# Nanobody variants against a Myxococcales Hpt domain-containing protein

The target was an Hpt domain-containing protein from a Myxococcales bacterium.

Target sequence: MYRQNPAIMRLRAAYWASLPRKLDSIEVHCLAARSTAESLIQAVREVGQVKGTAGTIGFPDVAEVMSRLEAALIAYSTGERSWTEIEEALATARITVTSPRSKRRS

Starting nanobody, numbered sequentially rather than by an antibody scheme: QVQLVETGGGLVQPGGSLRLSCTASGFTISGRVLTWYRQAPGKQRELVAVIASTSNITNYTDSVRGRFTISRDNTKNMVYLQMNSLKPEDTAVYYCNVHRLNSWGQGTQVTVSS

Predicted complex (target, then binder):
Amino acid sequence: MYRQNPAIMRLRAAYWASLPRKLDSIEVHCLAARSTAESLIQAVREVGQVKGTAGTIGFPDVAEVMSRLEAALIAYSTGERSWTEIEEALATARITVTSPRSKRRS
Amino acid sequence: QVQLVETGGGLVQPGGSLRLSCTASGFTISGRVLTWYRQAPGKQRELVAVIASTSNITNYTDSVRGRFTISRDNTKNMVYLQMNSLKPEDTAVYYCNVHRLNSWGQGTQVTVSS
Repeated sequence: MYRQNPAIMRLRAAYWASLPRKLDSIEVHCLAARSTAESLIQAVREVGQVKGTAGTIGFPDVAEVMSRLEAALIAYSTGERSWTEIEEALATARITVTSPRSKRRS
Repeated sequence: QVQLVETGGGLVQPGGSLRLSCTASGFTISGRVLTWYRQAPGKQRELVAVIASTSNITNYTDSVRGRFTISRDNTKNMVYLQMNSLKPEDTAVYYCNVHRLNSWGQGTQVTVSS
């Protein structure tokens, strides 16, 4: 008997496969955030959505890098931090969502 | 040798269209974020359009949204900007770029005037 529900395993796998595209959306909104406030708002919204879902569905490393990116965006919006910190957080997030997953525990 | 070459600019009447092309050489654009910027006389270079690294997700500055379309052809190593419903305010030198690249081309002049 398996320790994990096969439907939950398929849901997690599908979500993992969707992360590069979700990051692509976040990336273009972040890059436009210097030019338009609507893009900054959308970037914060999308980052928050991925942070919450990744934490719930069992990707705490993704939730952590999204939390860092969220903090950088908010600090940029208030003038407390520079654009460079957003770029660093984006690069870390890309590495995290493209890194090979460890073998599943049986 | 990393090189970006912009073409397709010219003089056009208000309401007209132009298609800009950008040829990249010395590296592949595949997997990279691609951008168009523009610079009007006396102004700082500003972002116009961006296309995501691994998909066709795009974003635009508000003044061009709905009128301009960025696209890419990874097999030809080219980036495009389709510009419709051109306005005098679009007059500028247009540059393509690859995100985090420290090199710029000469740009292509777009002039929208009666």

All structures and binding changes here were predicted by computer, and none was measured in the lab.

## CDR2 and the target helix from R21 to A32

We begin with two mutations in the binder's CDR2, S to G at position 53 and S to D at position 55. S53 had hydrogen-bonded to the target's D24, E27 and R94, and S55 to D24. Predicted affinity fell sharply, and no reliable binding pose emerged. Glycine removed a hydroxyl and aspartate put a negative charge near D24, so either could have been responsible.

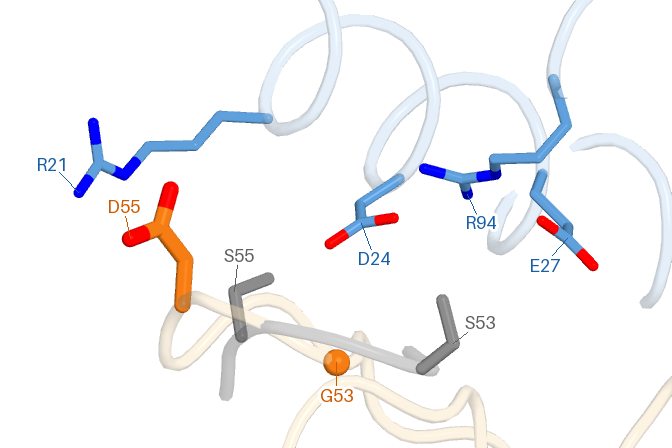
S to G at position 53 and S to D at position 55 near the target's D24, E27 and R94, with old side chains gray, new ones orange and target residues blue. Here and below, any dashes link polar atoms that lie close in one sampled model; a bond that most other predictions lack is treated as absent in the text.

The next variant changed I to Y at position 57, where isoleucine lay against the target's R21, D24 and S25. It scored far below the starting design. The complex could not be modelled with confidence, perhaps because the long, rigid ring did not fit there.

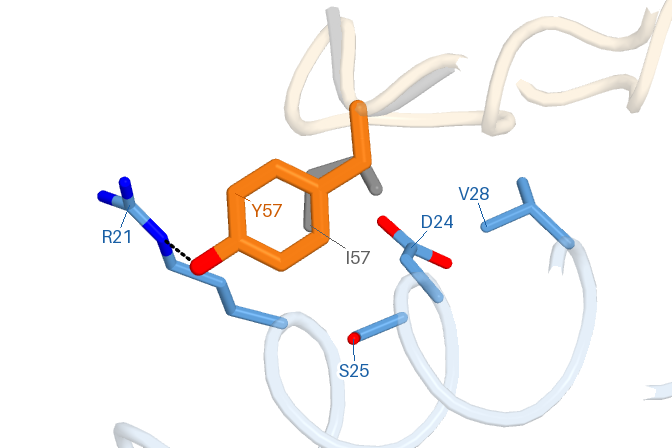
I to Y at position 57, with the target's R21, D24, S25 and V28.

Further along CDR2 came N to W at position 59. The asparagine had touched the target's V28 and A32 and hydrogen-bonded to S39 and the V28 backbone. Predicted affinity rose sharply, making this the best design so far. Tryptophan gave up the backbone bond but kept the other contacts and reached S35, while the binder's H99 gained packing against the target's E87. The indole probably suited this patch by covering nonpolar surface while still offering a hydrogen bond.

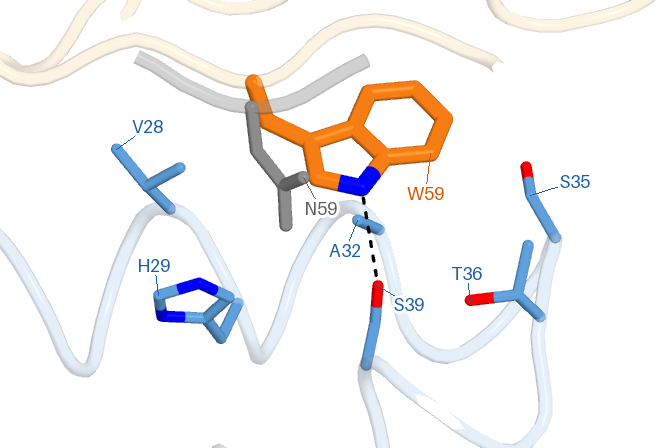
N to W at position 59, with the target's V28, A32, S35 and S39.

With W59 in place, I to V at position 51 shortened a residue that only grazed the target's V28. The mutation was predicted to be neutral and was not kept. Valine made the same marginal contact, so there was apparently little to lose.

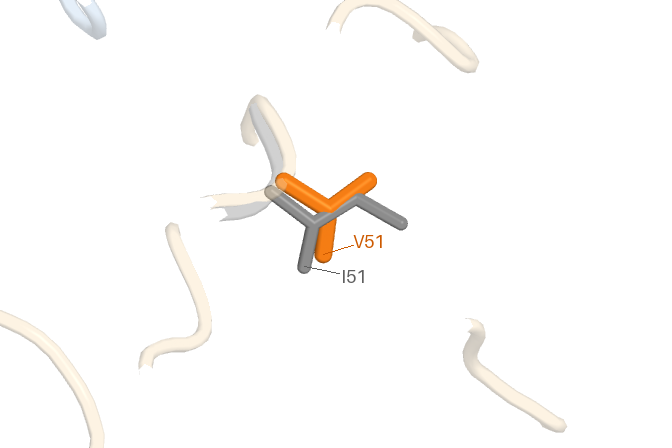
I to V at position 51, with no target residue near enough to draw.

Then two mutations came together, I to M at position 57 and W to M at position 59. I57 had rested on the target's R21, D24, S25 and V28, and W59 had contacted V28, A32, S35 and S39. This variant was expected to be a much weaker binder and had no convincing pose. Flexible methionines may have replaced these firmer shapes poorly, though their effects could not be separated.

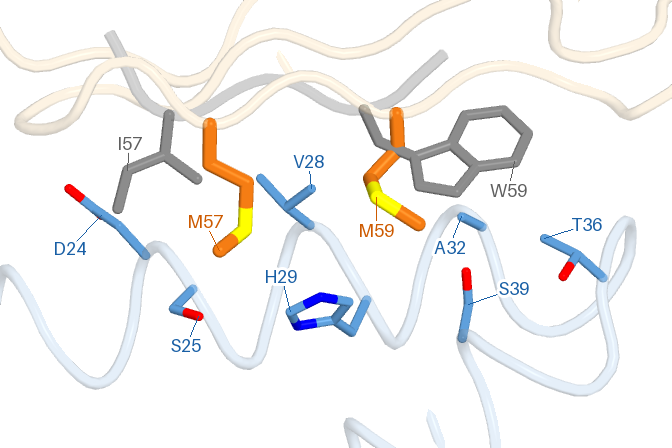
I to M at position 57 and W to M at position 59, with the target's D24, S25, V28, A32 and S39.

## The three loops around the target's D24, E27 and L31

Another variant paired N to D at position 56 with H to F at position 99, in CDR3. N56 had no consistent target contact, while H99 sat against the target's L31 and E87. The pair was predicted to be beneficial, and both mutations entered the best design so far. D56 had no consistent contact in this model either, but F99 touched L31, W83, E87 and L90. A nonpolar ring among those largely hydrophobic neighbours was a plausible explanation, although this variant alone could not assign the credit.

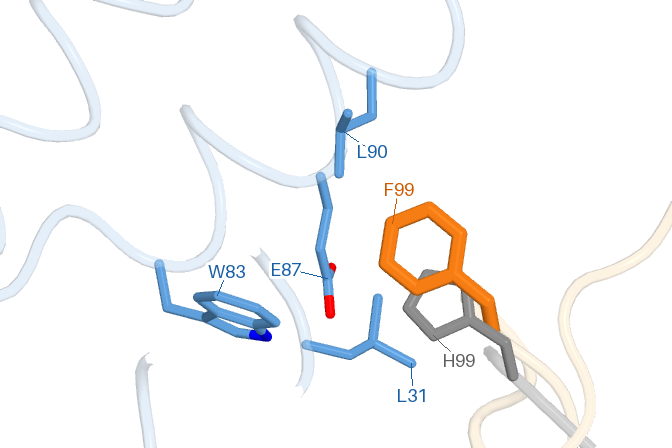
H to F at position 99, with the target's L31, W83, E87 and L90.

Back in CDR2, A to H at position 52 replaced a methyl group that lay against the target's D24. The prediction was strongly deleterious. No trustworthy pose was found, which suggested that the ring had too little room beside the helix.

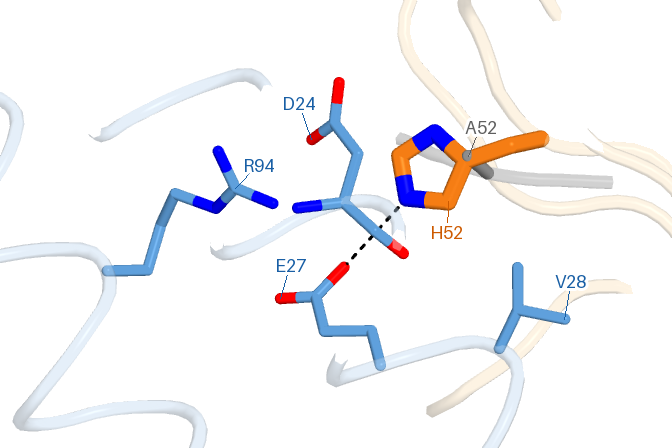
A to H at position 52, with the target's D24, E27, V28 and R94.

In CDR1, V to A at position 33 trimmed a side chain touching the target's E27. Predicted affinity rose, and A33 joined the best design so far. Alanine still touched E27, and the binder's S53 gained a backbone hydrogen bond to that glutamate. The smaller residue may have let E27 settle closer to CDR2.

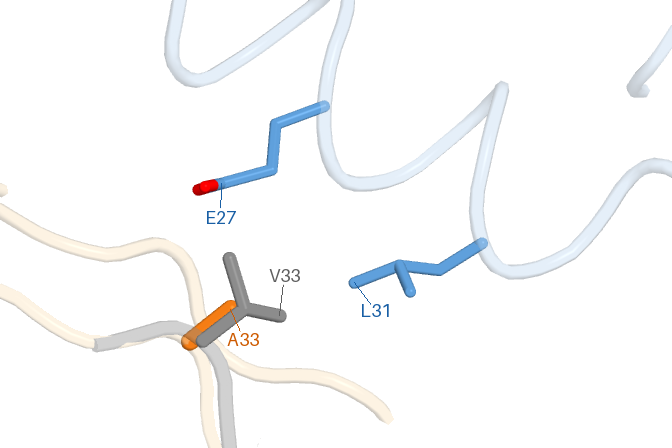
V to A at position 33, with the target's E27 and L31.

We come next to S to N at position 53 combined with F to N at position 99. S53 had held the target's E27 through backbone and side-chain hydrogen bonds, and F99 had contacted L31, E87 and L90. The variant scored below the best design so far. Both asparagines hydrogen-bonded to E27, N53 also bonded to R94, and N99 still touched L31. However, the backbone bond and the packing on E87 and L90 disappeared, as did contacts from the binder's A33 to E27 and R100 to A91. The new polar contacts apparently did not repay those losses.

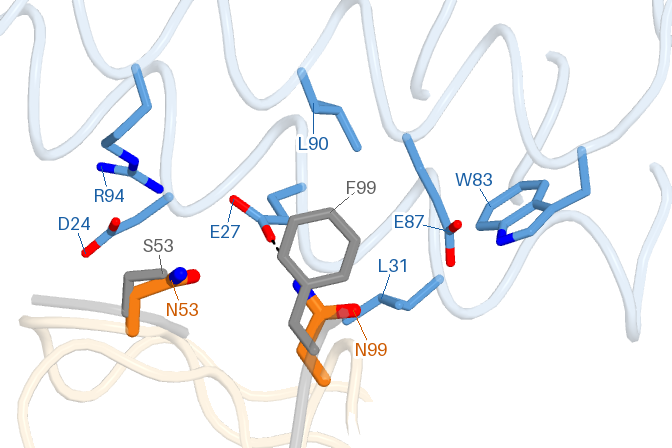
S to N at position 53 and F to N at position 99, with the target's E27, L31, E87, L90 and R94.

With T to S at position 58, a residue that just brushed the target's V28 lost a methyl group. This was predicted to be harmless, but it was not carried forward. Serine made no lasting contact, consistent with a position that contributed little.

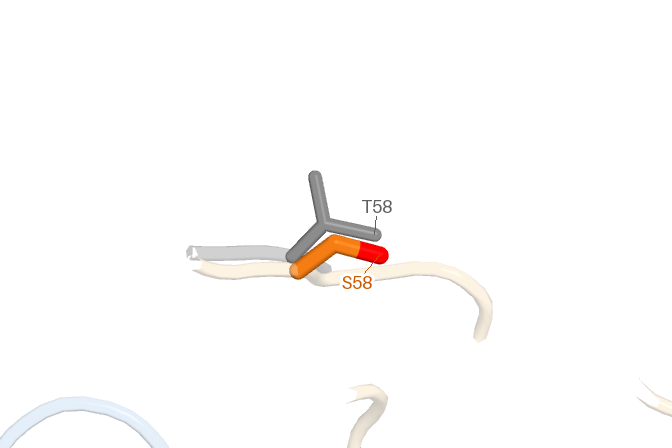
T to S at position 58, with no target residue within drawing range.

## CDR2 beside the target's D24 and V28

At position 52, A to I put a branched hydrophobic group where alanine had met the target's D24. Predicted affinity dropped steeply. Isoleucine reached D24, E27 and V28, but the binder shifted. Its V50 lost contact with V28 and L31, and its S53 lost the backbone bond to E27. The extra bulk seemed to gain local contacts by displacing its neighbours.

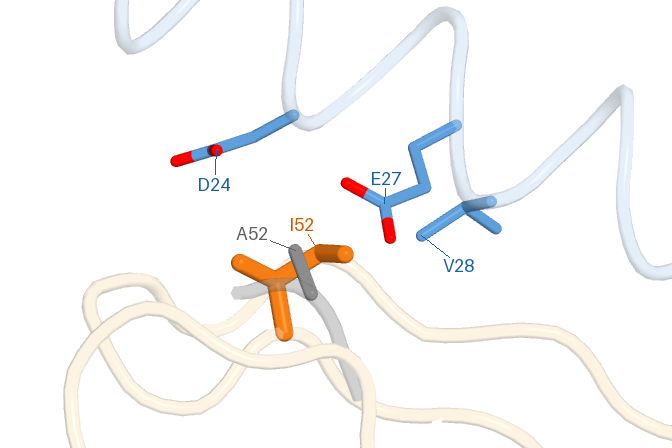
A to I at position 52, with the target's D24, E27 and V28.

A to N at position 52 offered a polar group in place of that same methyl against D24. This variant scored far below the best design so far. Asparagine did hydrogen-bond to D24, but the binder's T54 and S55 both lost their backbone bonds to it. Added size again seemed to disturb the fit, even with complementary chemistry.

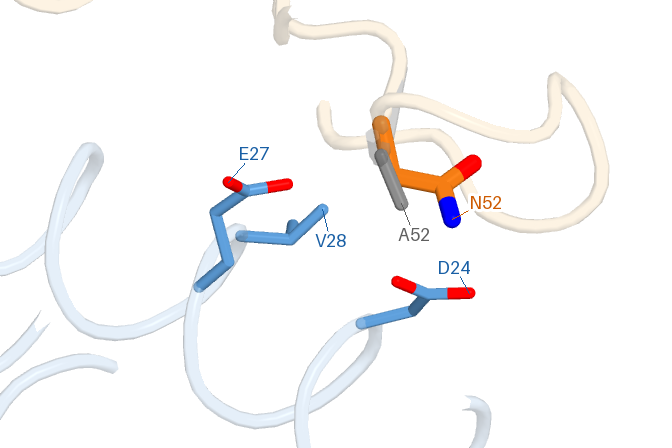
A to N at position 52, with the target's D24, E27 and V28.

The following variant combined V to M at position 50 with A to Y at position 52. V50 had leaned on the target's V28 and L31, and A52 on D24. A much weaker binder was expected, and the model offered no dependable pose. Tyrosine was the natural suspect given the other results at 52, but methionine was never tested alone.

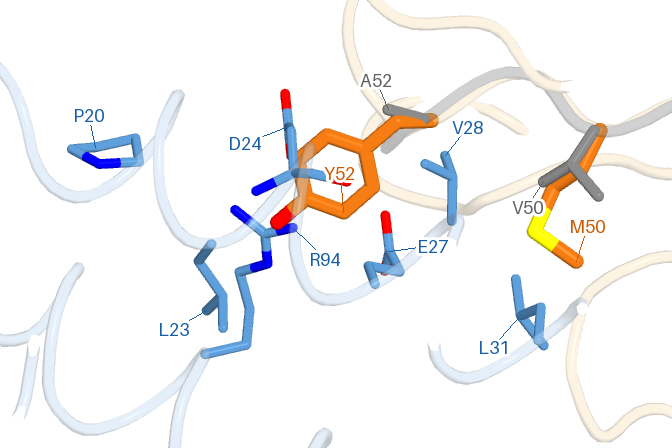
V to M at position 50 and A to Y at position 52, laid onto the earlier design's pose, with the target's D24, E27, V28 and L31.

## The CDR2 tip and the target's charged residues

D to N at position 56 restored the starting residue. In the model of the best design so far, D56 formed a salt bridge with the target's R21. Predicted affinity stayed about level, and D56 was retained. Asparagine had no stable contact, so the bridge seemed to be worth little. This pointed to F99 as the likely source of their earlier joint gain.

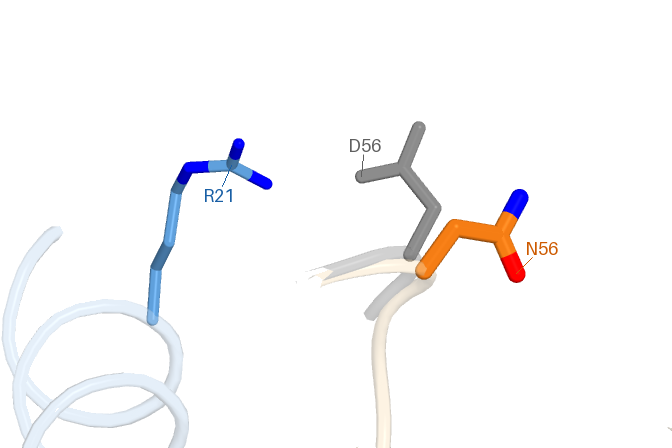
D to N at position 56, with the target's R21.

Next, S to N at position 53 was paired with D to Y at position 56, altering the residues that bonded to the target's E27 and R21, respectively. The combination was predicted to be harmful. N53 lay against R94 without bonding to E27, and Y56 found no regular partner. The binder's F99 gained contact with E27 while A33 lost it. Since the R21 bridge had appeared dispensable, losing serine's bonds was the likelier cause, though tyrosine may have contributed.

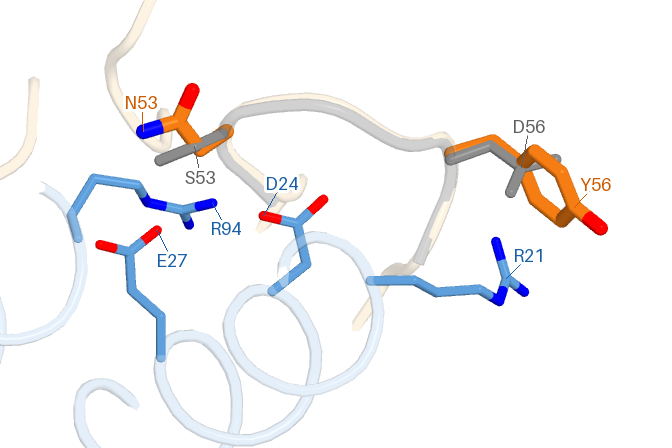
S to N at position 53 and D to Y at position 56, with the target's R21, D24, E27 and R94.

S to T at position 55 added a methyl to a residue whose backbone and side chain both hydrogen-bonded to the target's D24. The predicted effect was neutral, so serine stayed. Threonine preserved both bonds and added packing against R21 and D24. The shared hydroxyl and backbone bond probably mattered more than the extra surface.

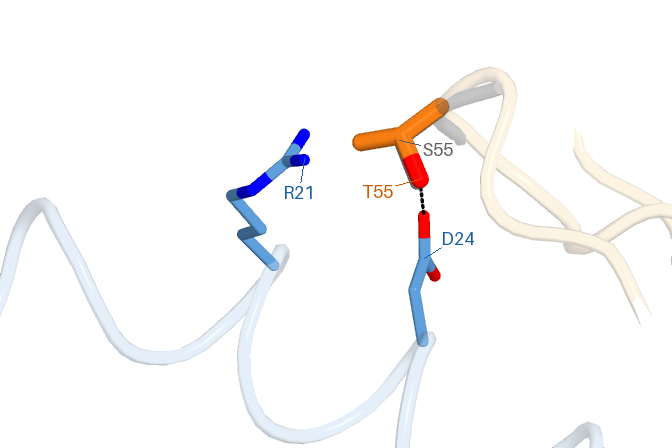
S to T at position 55, with the target's R21 and D24.

## Binder residues facing the target's E27, V28 and L31

V to L at position 50 came with S to R at position 53. The valine had contacted the target's V28 and L31, and the serine had bonded to E27. Predicted affinity fell. Leucine additionally reached A32, and arginine formed a salt bridge with E27 but also pressed against the positively charged R94. The binder's F99 gained contact with E27 and lost L90, while its A33 and R100 parted from E27 and A91. Repulsion and the lost backbone bond to E27 may have outweighed the bridge, although leucine's share was unknown.

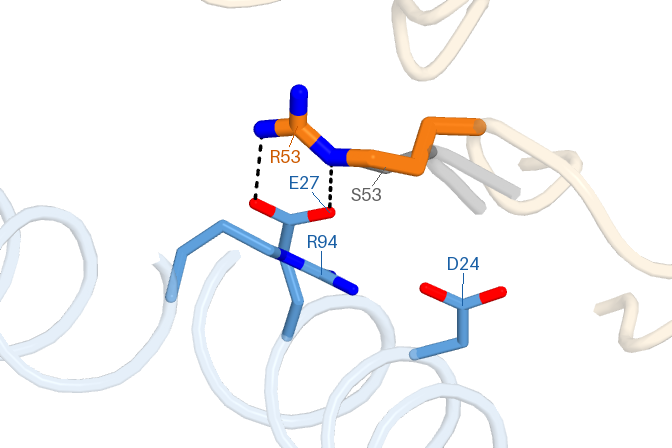
S to R at position 53, with the target's D24, E27 and R94.

On its own, V to S at position 50 put a small polar residue where valine had met the target's V28 and L31. It scored about level with the best design so far and was not adopted. Serine hardly reached either residue, suggesting that this packing was not essential.

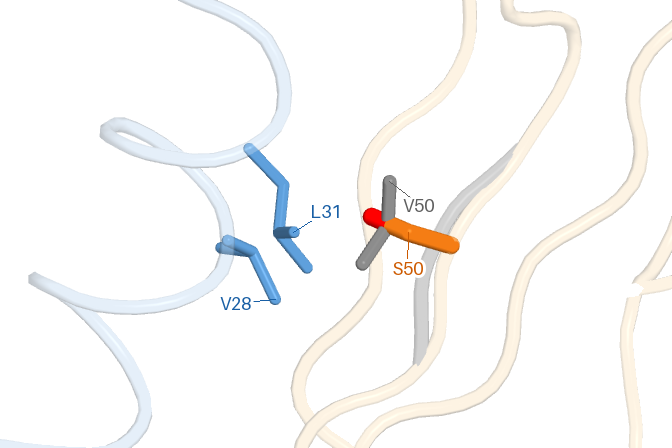
V to S at position 50, with the target's V28 and L31.

V to I at position 50 instead enlarged the side chain facing V28 and L31. This was predicted to be harmless, with no real gain, and valine remained. Isoleucine kept both contacts and added the target's A32. Evidently, predicted affinity did not simply follow the amount of contact here.

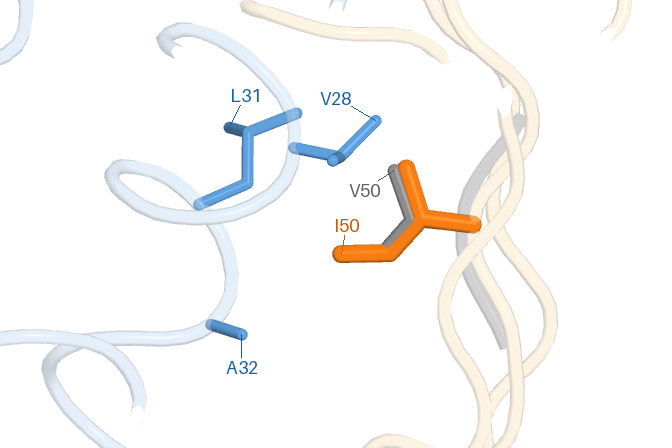
V to I at position 50, with the target's V28, L31 and A32.

## The interface as a whole

The best design overall carried V to A at position 33, N to D at position 56, N to W at position 59 and H to F at position 99. It was expected to be a much stronger binder than the start, and its interface was predicted with confidence.

Final sequence: QVQLVETGGGLVQPGGSLRLSCTASGFTISGRALTWYRQAPGKQRELVAVIASTSDITWYTDSVRGRFTISRDNTKNMVYLQMNSLKPEDTAVYYCNVFRLNSWGQGTQVTVSS

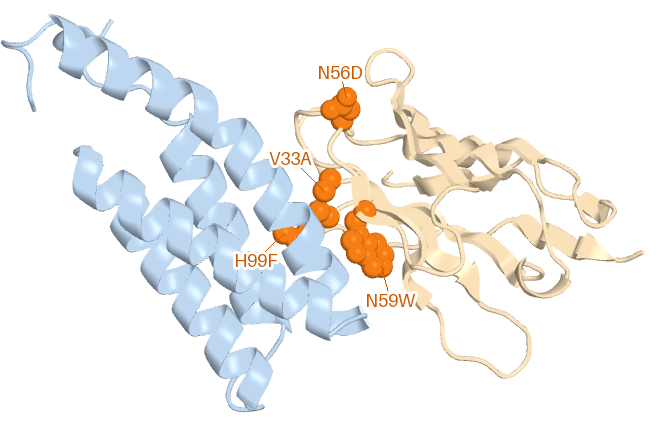
The final complex, with the target pale blue, the binder pale orange and side chains that differ from the start as orange spheres.

So what did this target want from a binder? The predictions favored aromatic residues on its more hydrophobic patches: tryptophan at binder position 59, covering V28 and A32 and bonding to S39, and probably phenylalanine at 99, against L31, E87 and L90. Isoleucine at 57 fitted along the helix between them and R21, whereas tyrosine there fared badly.

Around the target's acidic D24 and E27, the predictions favored small binder residues: alanine at 33 and 52, serine at 53, threonine at 54, where nothing else was tried, and serine or threonine at 55. These left room for close hydrogen bonds, including those from the CDR2 backbone. Positions 50, 51, 56 and 58 tolerated modest changes without gaining from them.

Above all, the predictions argued against enlarging position 52. Every variant that replaced S53 also scored lower, though each carried a second mutation. A new hydrogen bond or salt bridge was a poor trade when it came at the cost of the close fit around D24 and E27.